# Side-chain choices in a minibinder for a flavodoxin-like domain

The target is a flavodoxin-like domain-containing protein: MKVLVAYYSRTGNTRRVAEAIAKSLEAEVEDIRDYENRLGVIGFLRSGYEALRRRPAAIQPVKKNPEEYDVVVIGSPVWAGSLSSPVRAYLTMHGHKIKEVALFTTYGISEGRIFRQMEELLPKKPIAEISIREGEIRSGEYLKKIEKFIGVLKRLGKRILHDNSGAT

The starting design is a three-helix minibinder of 87 residues: SNDETIAELRAFIDEWLADVADDAEDTRDYAWALREFARSLRAMRRRERPGTRAERLLRRAEQATREALRRTRRQLRIVERRDGRAN

This is the structural model for those sequences.
């Protein structure tokens, strides 16, 4: 099973979760990059505004083609209860190319409507979804929390190998 | 500067309010989103020491956001009452 973890991270929280998932699945990584300075209070305000308006960000060209992967794991922070602008751009441009998708989010207050918004941009229902609070990342508790999510993806990988009858 | 940041916030809020649709679903969505943003600003402000420049800026941003939320909720009530009268 060939897995890609595609994520955007403003402050590093989403990156920490993405790296843990990628390590466990021996997955390749796409670090989605945009062009805006999103740090500090102004960056926080602009990020929230863009997410509320459902505006996709301008993002740098992808380095990994999602069509080449059996499963793509998409990670986004929640911005003002909504999908982050960089991940919205990624899914708008590339979501139709994804064979199987799993979703994770990081949030401060609540996951909001982020899963619904991501699903609207995808041709298929995700095989797994998980949301992780920032406090769980700081404490390390997220590592145990993601075990079930990772397990679902590993079971799919075993099924893919069986179905392909790789006995040739 | 802080003054430029607050001016950008006010322009952001004013632009946002001008976009509030004459539709109950859109107005409800904006109100929900404004509430989530205000909660995020409060959480971020509480991580700052009281009286710092950052704390004051976040407090002003939260206040402006909650004012916009109140106006959006008033608009929602107007749209819902109008739609109810159509029955």
């Amino acid at each position: 099973m060939k897995v890609l973890v595609a994520y955007y991270s403003r402050t590093g929280n989403t990156r920490r979760v993405a790296e843990a998932i990628a390590k466990s699945l021996e997955a390749e990584v796409e670090d989605i990059r945009d062009y805006e300075n999103r740090l500090g209070v102004i960056g926080f305000l602009r990020s929230g505004y863009e997410a509320l308006r459902r505006r996709p960000a301008a993002i740098q060209p992808v380095k990994k083609n999602p069509e080449e992967y059996d499963v793509v794991v998409i990670g986004s922070p929640v911005w003002a209860g909504s999908l982050s602008s960089p991940v919205r751009a990624y899914l708008t441009m590339h979501g139709h190319k994804i064979k199987e998708v799993a979703l994770f989010t990081t949030y401060g207050i609540s996951e909001g409507r982020i899963f619904r918004q991501m699903e609207e941009l995808l041709p298929k229902k995700p095989i797994a979804e998980i949301s992780i609070r920032e406090g769980e990342i700081r404490s390390g508790e997220y590592l145990k929390k993601i075990e079930k999510f990772i397990g679902v993806l590993k079971r799919l990988g075993k099924r893919i190998l069986h179905d392909n009858s790789g006995a040739t | 500067s802080n003054d430029e940041t607050i001016a950008e916030l006010r322009a952001f809020i004013d632009e946002w309010l001008a976009d509030v649709a004459d539709d109950a679903e859109d107005t409800r969505d904006y109100a929900w989103a404004l509430r989530e943003f205000a909660r995020s600003l409060r959480a971020m402000r509480r991580r700052e020491r009281p009286g710092t420049r950052a704390e004051r800026l976040l407090r002003r941003a939260e206040q402006a956001t909650r004012e916009a939320l109140r106006r959006t909720r008033r608009q929602l009530r107007i749209v819902e009452r109008r739609d109810g009268r159509a029955n």

The target's site has a hydrophobic helical surface formed by Val41, Ile42, Phe44, Leu45, Gly48, Tyr49 and Leu52, with Ala80, Gly81 and Ile109 in nearby loops. Target arginines, including Arg46, Arg53, Arg55, Arg113 and Arg138, add positive charge. All structures and binding effects here are computational predictions rather than measurements. Each variant carries substitutions in the binder and is built from, and compared with, the running best, initially the starting design.

## 1. Glu15Gln + Arg39Met

Binder Glu15 rests against target Tyr49, hydrogen bonds to it and forms a salt bridge with Arg53, while binder Arg39 grazes target Ile109. For the Glu15Gln + Arg39Met variant, the predicted affinity holds steady.

Gln15 keeps only a faint contact with target Arg53, and Met39 settles against Ile109. Either the glutamate contributes little or the new packing offsets its loss. The starting design remains the running best.

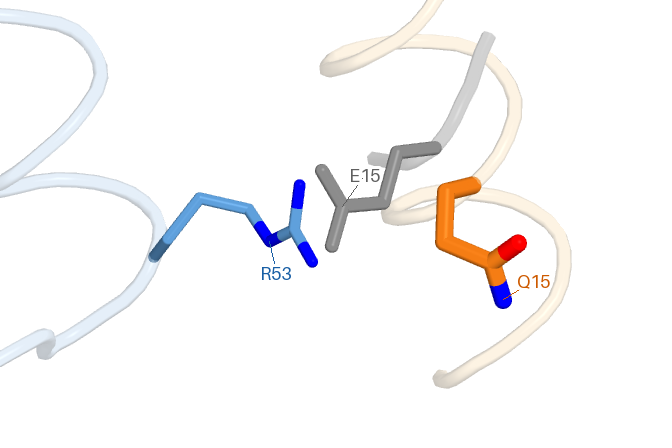
Glu15Gln near target Arg53, with the old binder laid onto the new pose, the old side chain gray, the new one orange and the target residue blue. Dashes in these pictures mark polar contacts in a single prediction; a bond that most other predictions lack is treated as absent in the text.

## 2. Glu8Asp + Asp29Leu

Binder Glu8 forms a salt bridge with target Arg46, and binder Asp29 pairs with target Arg54 and Arg113. With Glu8Asp + Asp29Leu, the result is a looser predicted binder than the running best.

The variant cannot be placed reliably on the target, so its contacts are unknown. Shortening one acid and removing the other may weaken charge pairing, but their effects cannot be separated. Neither substitution is kept.

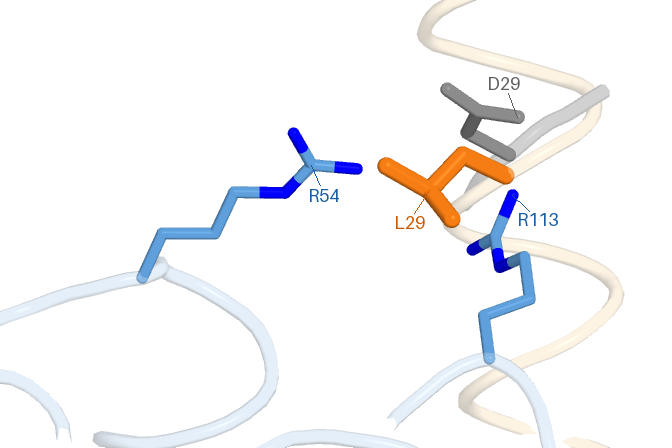
Asp29Leu beside target Arg54 and Arg113, with the variant laid onto the earlier design's pose.

## 3. Glu15Met + Phe37Tyr

Binder Glu15 engages target Tyr49 and Arg53, while binder Phe37 lies among target Phe44, Leu45, Gly48, Leu52 and Ala80. The binder with Glu15Met + Phe37Tyr is predicted to match the running best.

The pose shifts, with Met15 against target Tyr49. Tyr37 retains target Phe44 and Leu45 and hydrogen bonds to the backbone of Val41. Other contacts come and go, suggesting a roughly even exchange, and the pair is set aside.

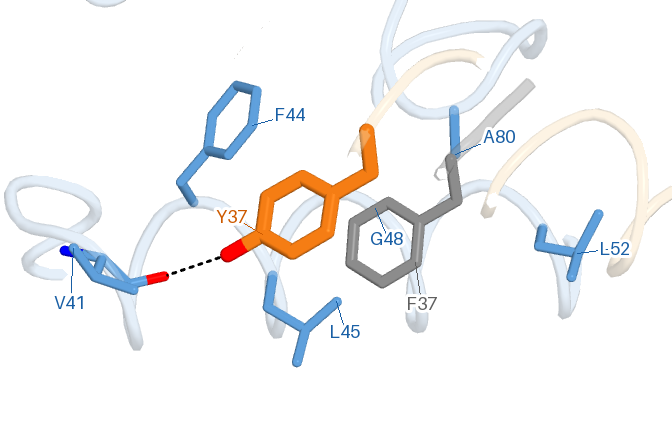
Phe37Tyr among target Val41, Phe44, Leu45, Gly48, Leu52 and Ala80.

## 4. Phe12Leu + Ile13Phe

In the binder's first helix, Phe12 leans on target Tyr49, whereas its neighbor Ile13 has no lasting target contact. The computed affinity conferred by Phe12Leu + Ile13Phe exceeds that of the running best.

Leu12 still meets target Tyr49, Phe13 just reaches it, and binder Trp16 gains contact with target Arg53. Moving the aromatic bulk along by one position may seat the helix better, although neither substitution can be credited alone. Both are carried forward.

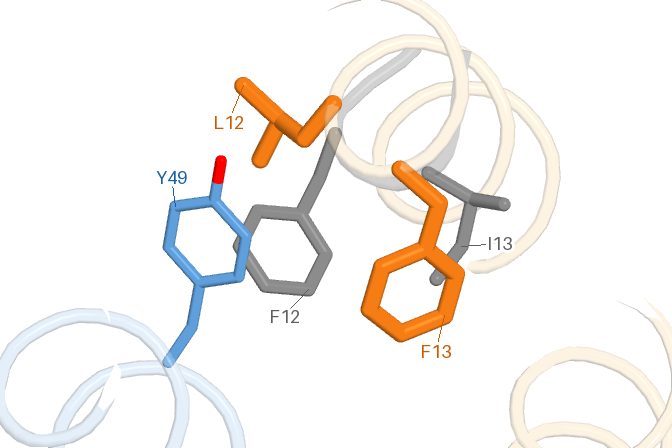
Phe12Leu + Ile13Phe near target Tyr49, with the old binder laid onto the new pose.

## 5. Ala43Arg

Ala43, in the binder's second helix, lightly brushes target Ile109. For the Ala43Arg variant, the modelled affinity is essentially unchanged.

Arg43 lies along target Gly108 and Ile109 and forms a salt bridge with Glu134, but it also approaches target Arg138. That repulsion, with the loss of contact between binder Ala61 and target Leu45, may cancel the gains. Alanine stays.

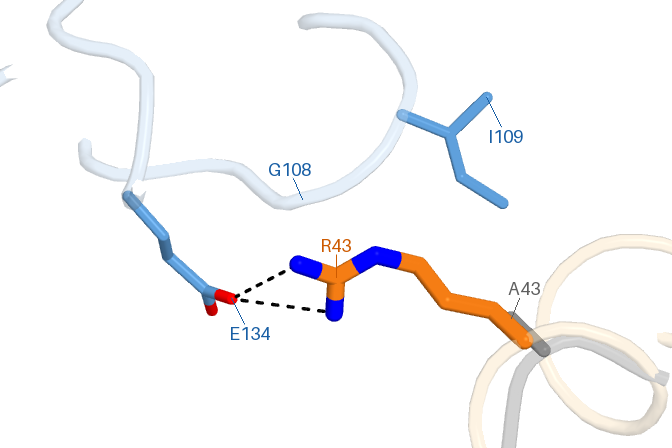
Ala43Arg with target Gly108, Ile109 and Glu134.

## 6. Leu41Phe

Leu41, also in the binder's second helix, contacts target Phe44 and Leu45. With Leu41Phe, the resulting design is predicted to bind far more tightly than the running best.

The ring reaches target Val41 as well as Phe44 and Leu45, and the pose shifts. Binder Glu8 now engages target Ile42 and Arg46, and binder Leu9 meets target Leu45, while binder Leu12 and Trp16 give up contacts around target Tyr49, Leu52 and Arg53. The gain belongs to this single substitution, probably because a broad ring covers the hydrophobic patch better than leucine. It is carried forward.

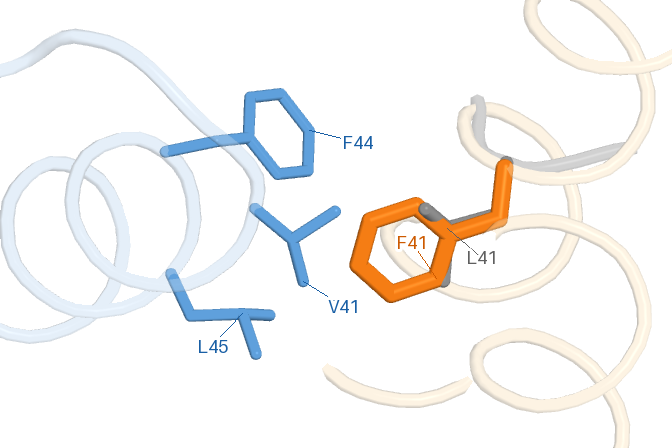
Leu41Phe with target Val41, Phe44 and Leu45, the old binder laid onto the new pose.

## 7. Trp32Arg

Binder Trp32 covers the target loop at Ala80 and Gly81. The binder with Trp32Arg is expected to match the running best.

Arg32 loses that packing and brings a positive charge near target Arg113. Both changes look unfavorable, so the contacts do not explain the tolerance. Tryptophan is retained.

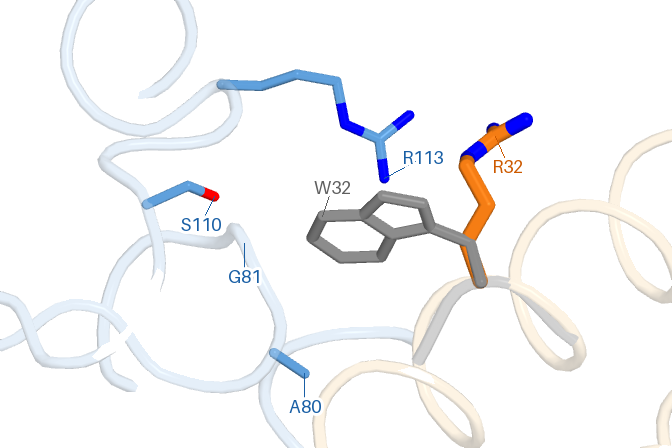
Trp32Arg beside target Ala80, Gly81, Ser110 and Arg113.

## 8. Ala33Ile + Glu36Ser

In the second helix, binder Ala33 touches target Leu52, while binder Glu36 lies against target Ile109 and hydrogen bonds to Ser110. The predicted affinity conferred by Ala33Ile + Glu36Ser trails that of the running best by a wide margin.

Ile33 reaches target Gly48, Leu52 and Ala80, but Ser36 makes no stable contact. Binder Tyr30 leaves target Leu52, and binder Arg47 leaves target Arg138. The branched isoleucine may crowd a close-fitting surface, the serine may be too short, or both. The pair is discarded.

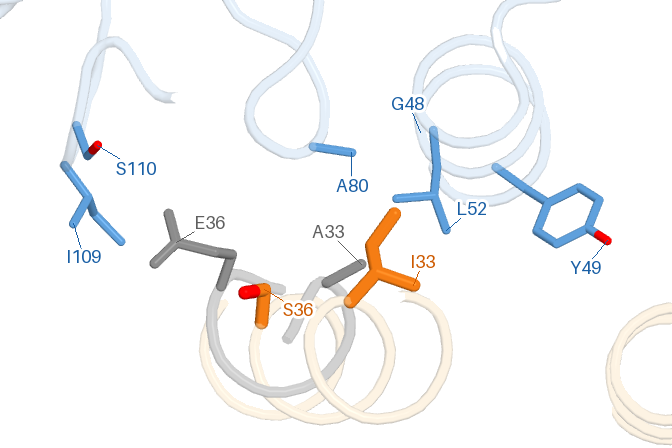
Ala33Ile + Glu36Ser with target Gly48, Tyr49, Leu52, Ala80, Ile109 and Ser110.

## 9. Leu9Ala + Glu36Leu

Binder Leu9 rests on target Leu45, and binder Glu36 contacts target Ile109 and Ser110. For the Leu9Ala + Glu36Leu variant, the predicted affinity improves.

Ala9 only skims target Ile42 and Leu45, while Leu36 sits against target Ala80 and Ile109. Binder Thr5 gains target Val41, and binder Trp32 gains target Leu52 and Arg113. The hydrogen bond to target Ser110 thus appears dispensable. Leucine may suit these nonpolar loop residues better than an acid that must shed water, though the smaller residue at position 9 could also help. Both substitutions are carried forward.

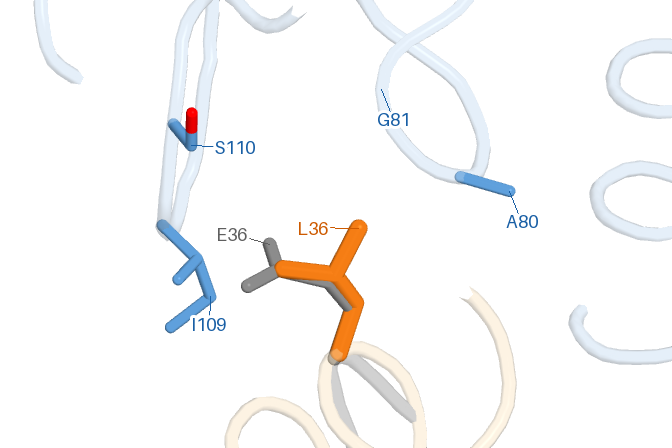
Glu36Leu among target Ala80, Gly81, Ile109 and Ser110.

## 10. Asp29Glu + Arg47Gln

Binder Asp29 pairs with target Arg113, while binder Arg47 lies against the like-charged target Arg138. With Asp29Glu + Arg47Gln, the design is modelled as about as tight a binder as the running best.

Glu29 preserves the salt bridge, and Gln47 hardly reaches target Arg138. Either acid seems to serve at position 29, and relieving the repulsion brings no evident benefit in this pairing. Neither substitution is adopted.

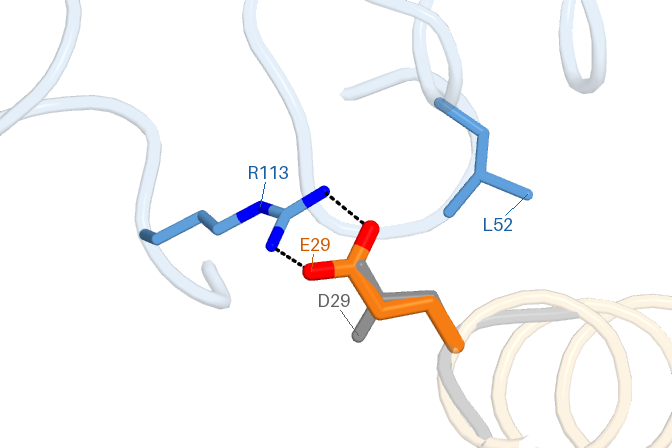
Asp29Glu near target Leu52 and Arg113.

## 11. Trp16Val + Phe41Leu

Binder Trp16 now spans target Leu45, Arg46 and Tyr49, and binder Phe41 covers target Val41, Phe44 and Leu45. The binder with Trp16Val + Phe41Leu is predicted to underperform the running best severely.

Val16 contacts only target Arg53, and Leu41 only target Phe44. Binder Thr5, Leu12 and Asp19 lose contacts with target Val41, Ile42 and Arg55, respectively. Reversing the substitution of variant 6 could explain much of the decline, so the separate value of Trp16 remains uncertain. Both aromatic residues stay.

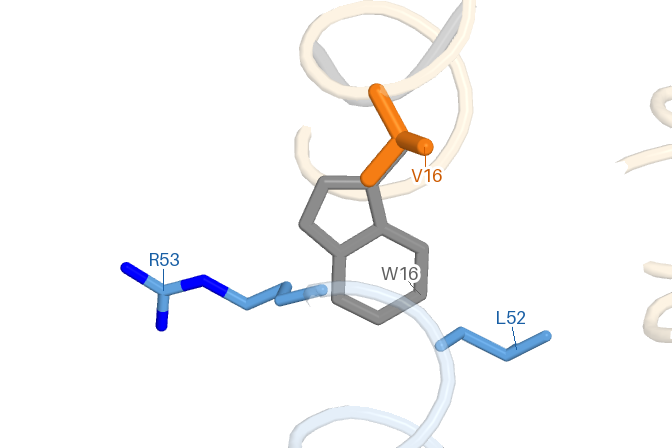
Trp16Val near target Leu52 and Arg53, with the old binder laid onto the new pose.

## 12. Arg47Glu

Arg47, late in the binder's second helix, sits against target Arg138. The computed affinity conferred by Arg47Glu roughly equals that of the running best.

Glu47 turns a like-charge contact into a salt bridge. Water may screen the charges here, which would fit the similar results with arginine, glutamine and glutamate. The running best is unchanged.

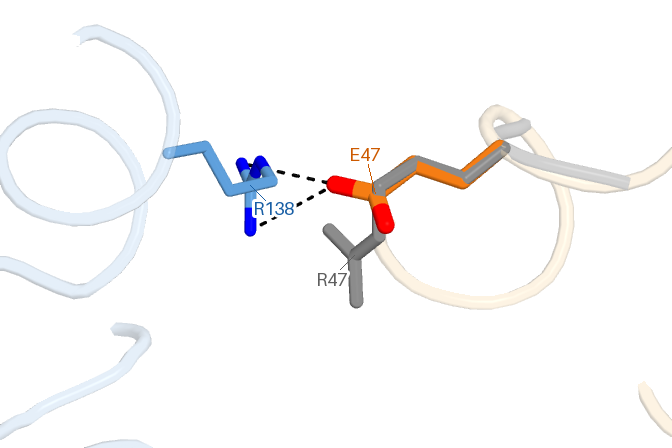
Arg47Glu opposite target Arg138.

## 13. Glu8Gly + Ser40Tyr

Binder Glu8 touches target Ile42 and pairs with Arg46, while binder Ser40 meets target Phe44. For the Glu8Gly + Ser40Tyr variant, the expected affinity holds steady.

Gly8 loses the salt bridge and scarcely contacts target Ile42. Tyr40 extends across target Phe44, Gly108 and Ile109, but binder Met44 parts from target Phe44. Gains may balance losses, or neither position may matter much. The pair is not kept.

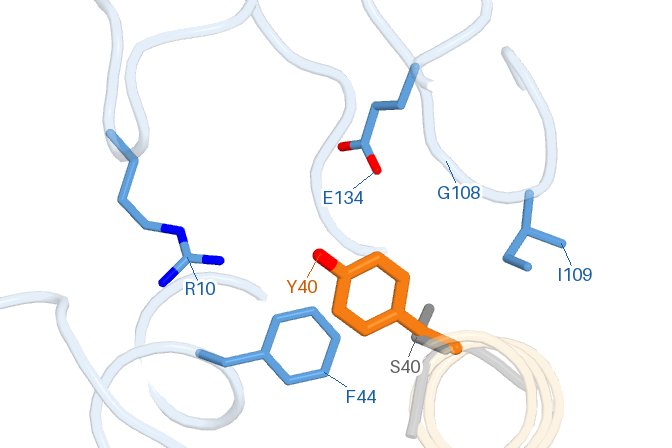
Ser40Tyr with target Arg10, Phe44, Gly108, Ile109 and Glu134.

## 14. Leu12Arg + Tyr30Val

Binder Leu12 lies against target Ile42 and Arg46, and binder Tyr30 against target Tyr49 and Leu52. With Leu12Arg + Tyr30Val, the design is predicted to bind far more loosely than the running best.

No dependable arrangement of the complex emerges, so any explanation rests on the earlier structure. Arg12 would bring positive charge toward target Arg46, and Val30 would offer much less surface than tyrosine. Either could be costly, and both are dropped.

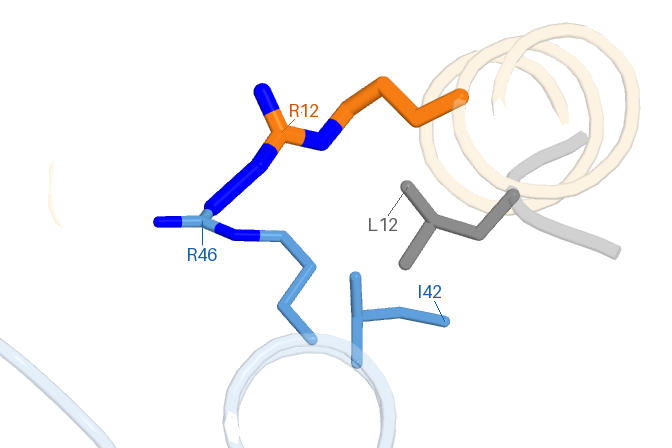
Leu12Arg with target Ile42 and Arg46.

## 15. Phe37Ala + Gly84Arg

Binder Phe37 contacts target Phe44, Leu45, Gly48 and Ala80, whereas Gly84, in the binder's third helix, has no persistent partner on the target. The binder with Phe37Ala + Gly84Arg matches the running best in predicted affinity.

Ala37 only grazes target Phe44 and Leu45, and binder Arg84 stays unengaged. Binder Ala61 gains target Val41, but the contacts do not really explain why losing so central a ring is tolerated. Neither substitution is carried forward.

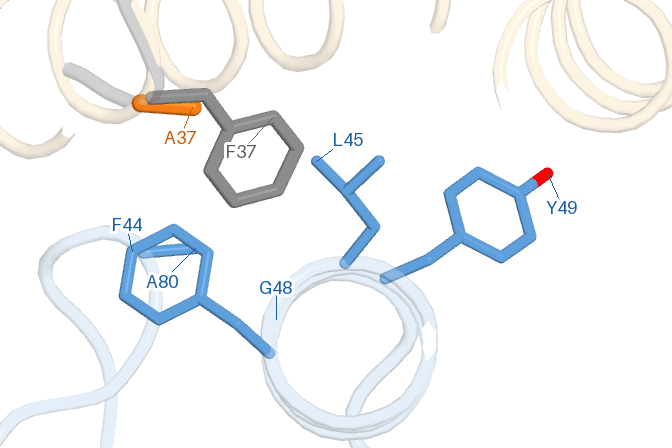
Phe37Ala among target Phe44, Leu45, Gly48, Tyr49 and Ala80.

## 16. Thr5Tyr + Val20Gln

At opposite ends of the first helix, binder Thr5 rests on target Val41 and Ile42, and binder Val20 brushes target Tyr49 and Arg53. The modelled affinity conferred by Thr5Tyr + Val20Gln about equals that of the running best.

Tyr5 and Gln20 make only glancing contact with target Ile42 and Tyr49, respectively. Salt bridges from binder Asp19 to target Arg55 and from binder Asp26 to target Arg53 disappear, suggesting that they contribute little. The running best stands.

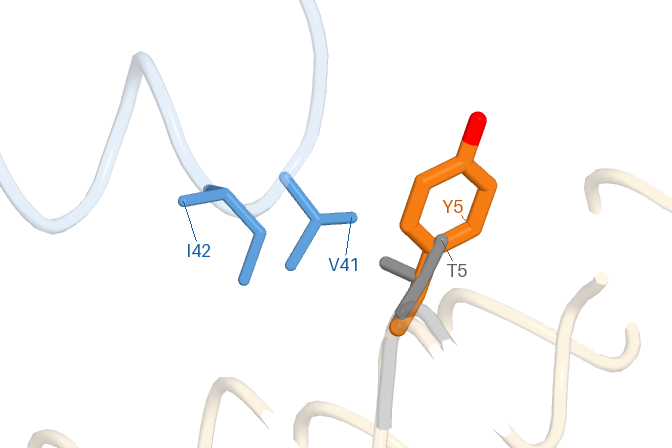
Thr5Tyr beside target Val41 and Ile42.

## 17. Phe13Tyr

Binder Phe13 lies against target Leu45. For the Phe13Tyr variant, the predicted affinity stays level.

Tyr13 makes the same contact, so the ring probably does the work and the hydroxyl adds little. Phenylalanine is kept.

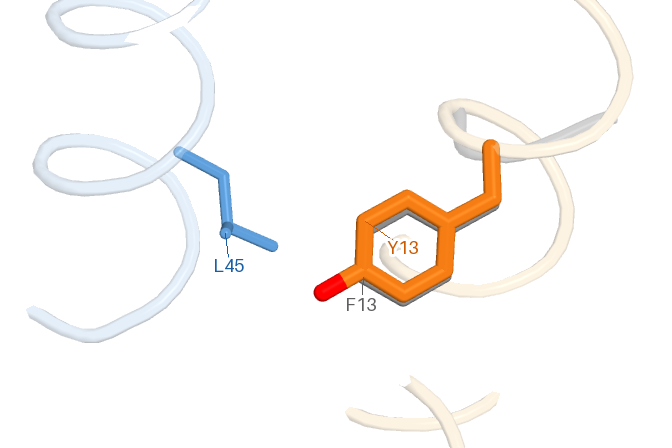
Phe13Tyr against target Leu45.

## What this target wants from a binder

The overall best is variant 9, which carries Leu9Ala + Phe12Leu + Ile13Phe + Glu36Leu + Leu41Phe. It is predicted to bind far better than the starting design, and its interface is modelled with confidence.

Its sequence is: SNDETIAEARALFDEWLADVADDAEDTRDYAWALRLFARSFRAMRRRERPGTRAERLLRRAEQATREALRRTRRQLRIVERRDGRAN

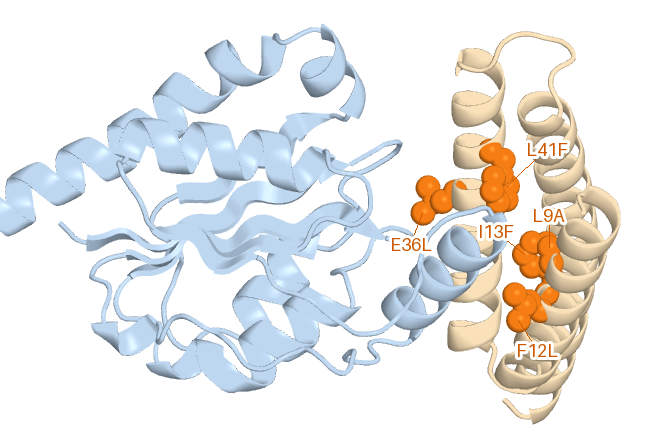
The whole final complex, with the target pale blue, the binder pale orange and the side chains that differ from the start as orange spheres.

The predictions favor well-placed hydrophobic side chains. The clearest case is phenylalanine at binder position 41, covering target Val41, Phe44 and Leu45. Paired substitutions also support binder Leu36 against target Ala80 and Ile109, together with a small residue at position 9, and binder Leu12 beside an aromatic residue at position 13. Binder Trp16 and Tyr30 extend the coverage to target Tyr49 and Leu52 and seem worth keeping, although neither is tested alone.

Charge pairing appears to matter unevenly. An acid at binder position 29, facing target Arg113, is a prudent choice, while new salt bridges from positions 43 and 47 bring no predicted gain. Extensive contact does not prove importance either, since variants replacing binder Trp32 or Phe37 hold their computed affinity.

The predictions argue against shrinking binder Phe41 to leucine. Less certainly, because the changes come in pairs, they disfavor a small residue at binder position 16, 30 or 36, branched bulk at 33, a positive charge at 12 near target Arg46, and loss of the acid at 29.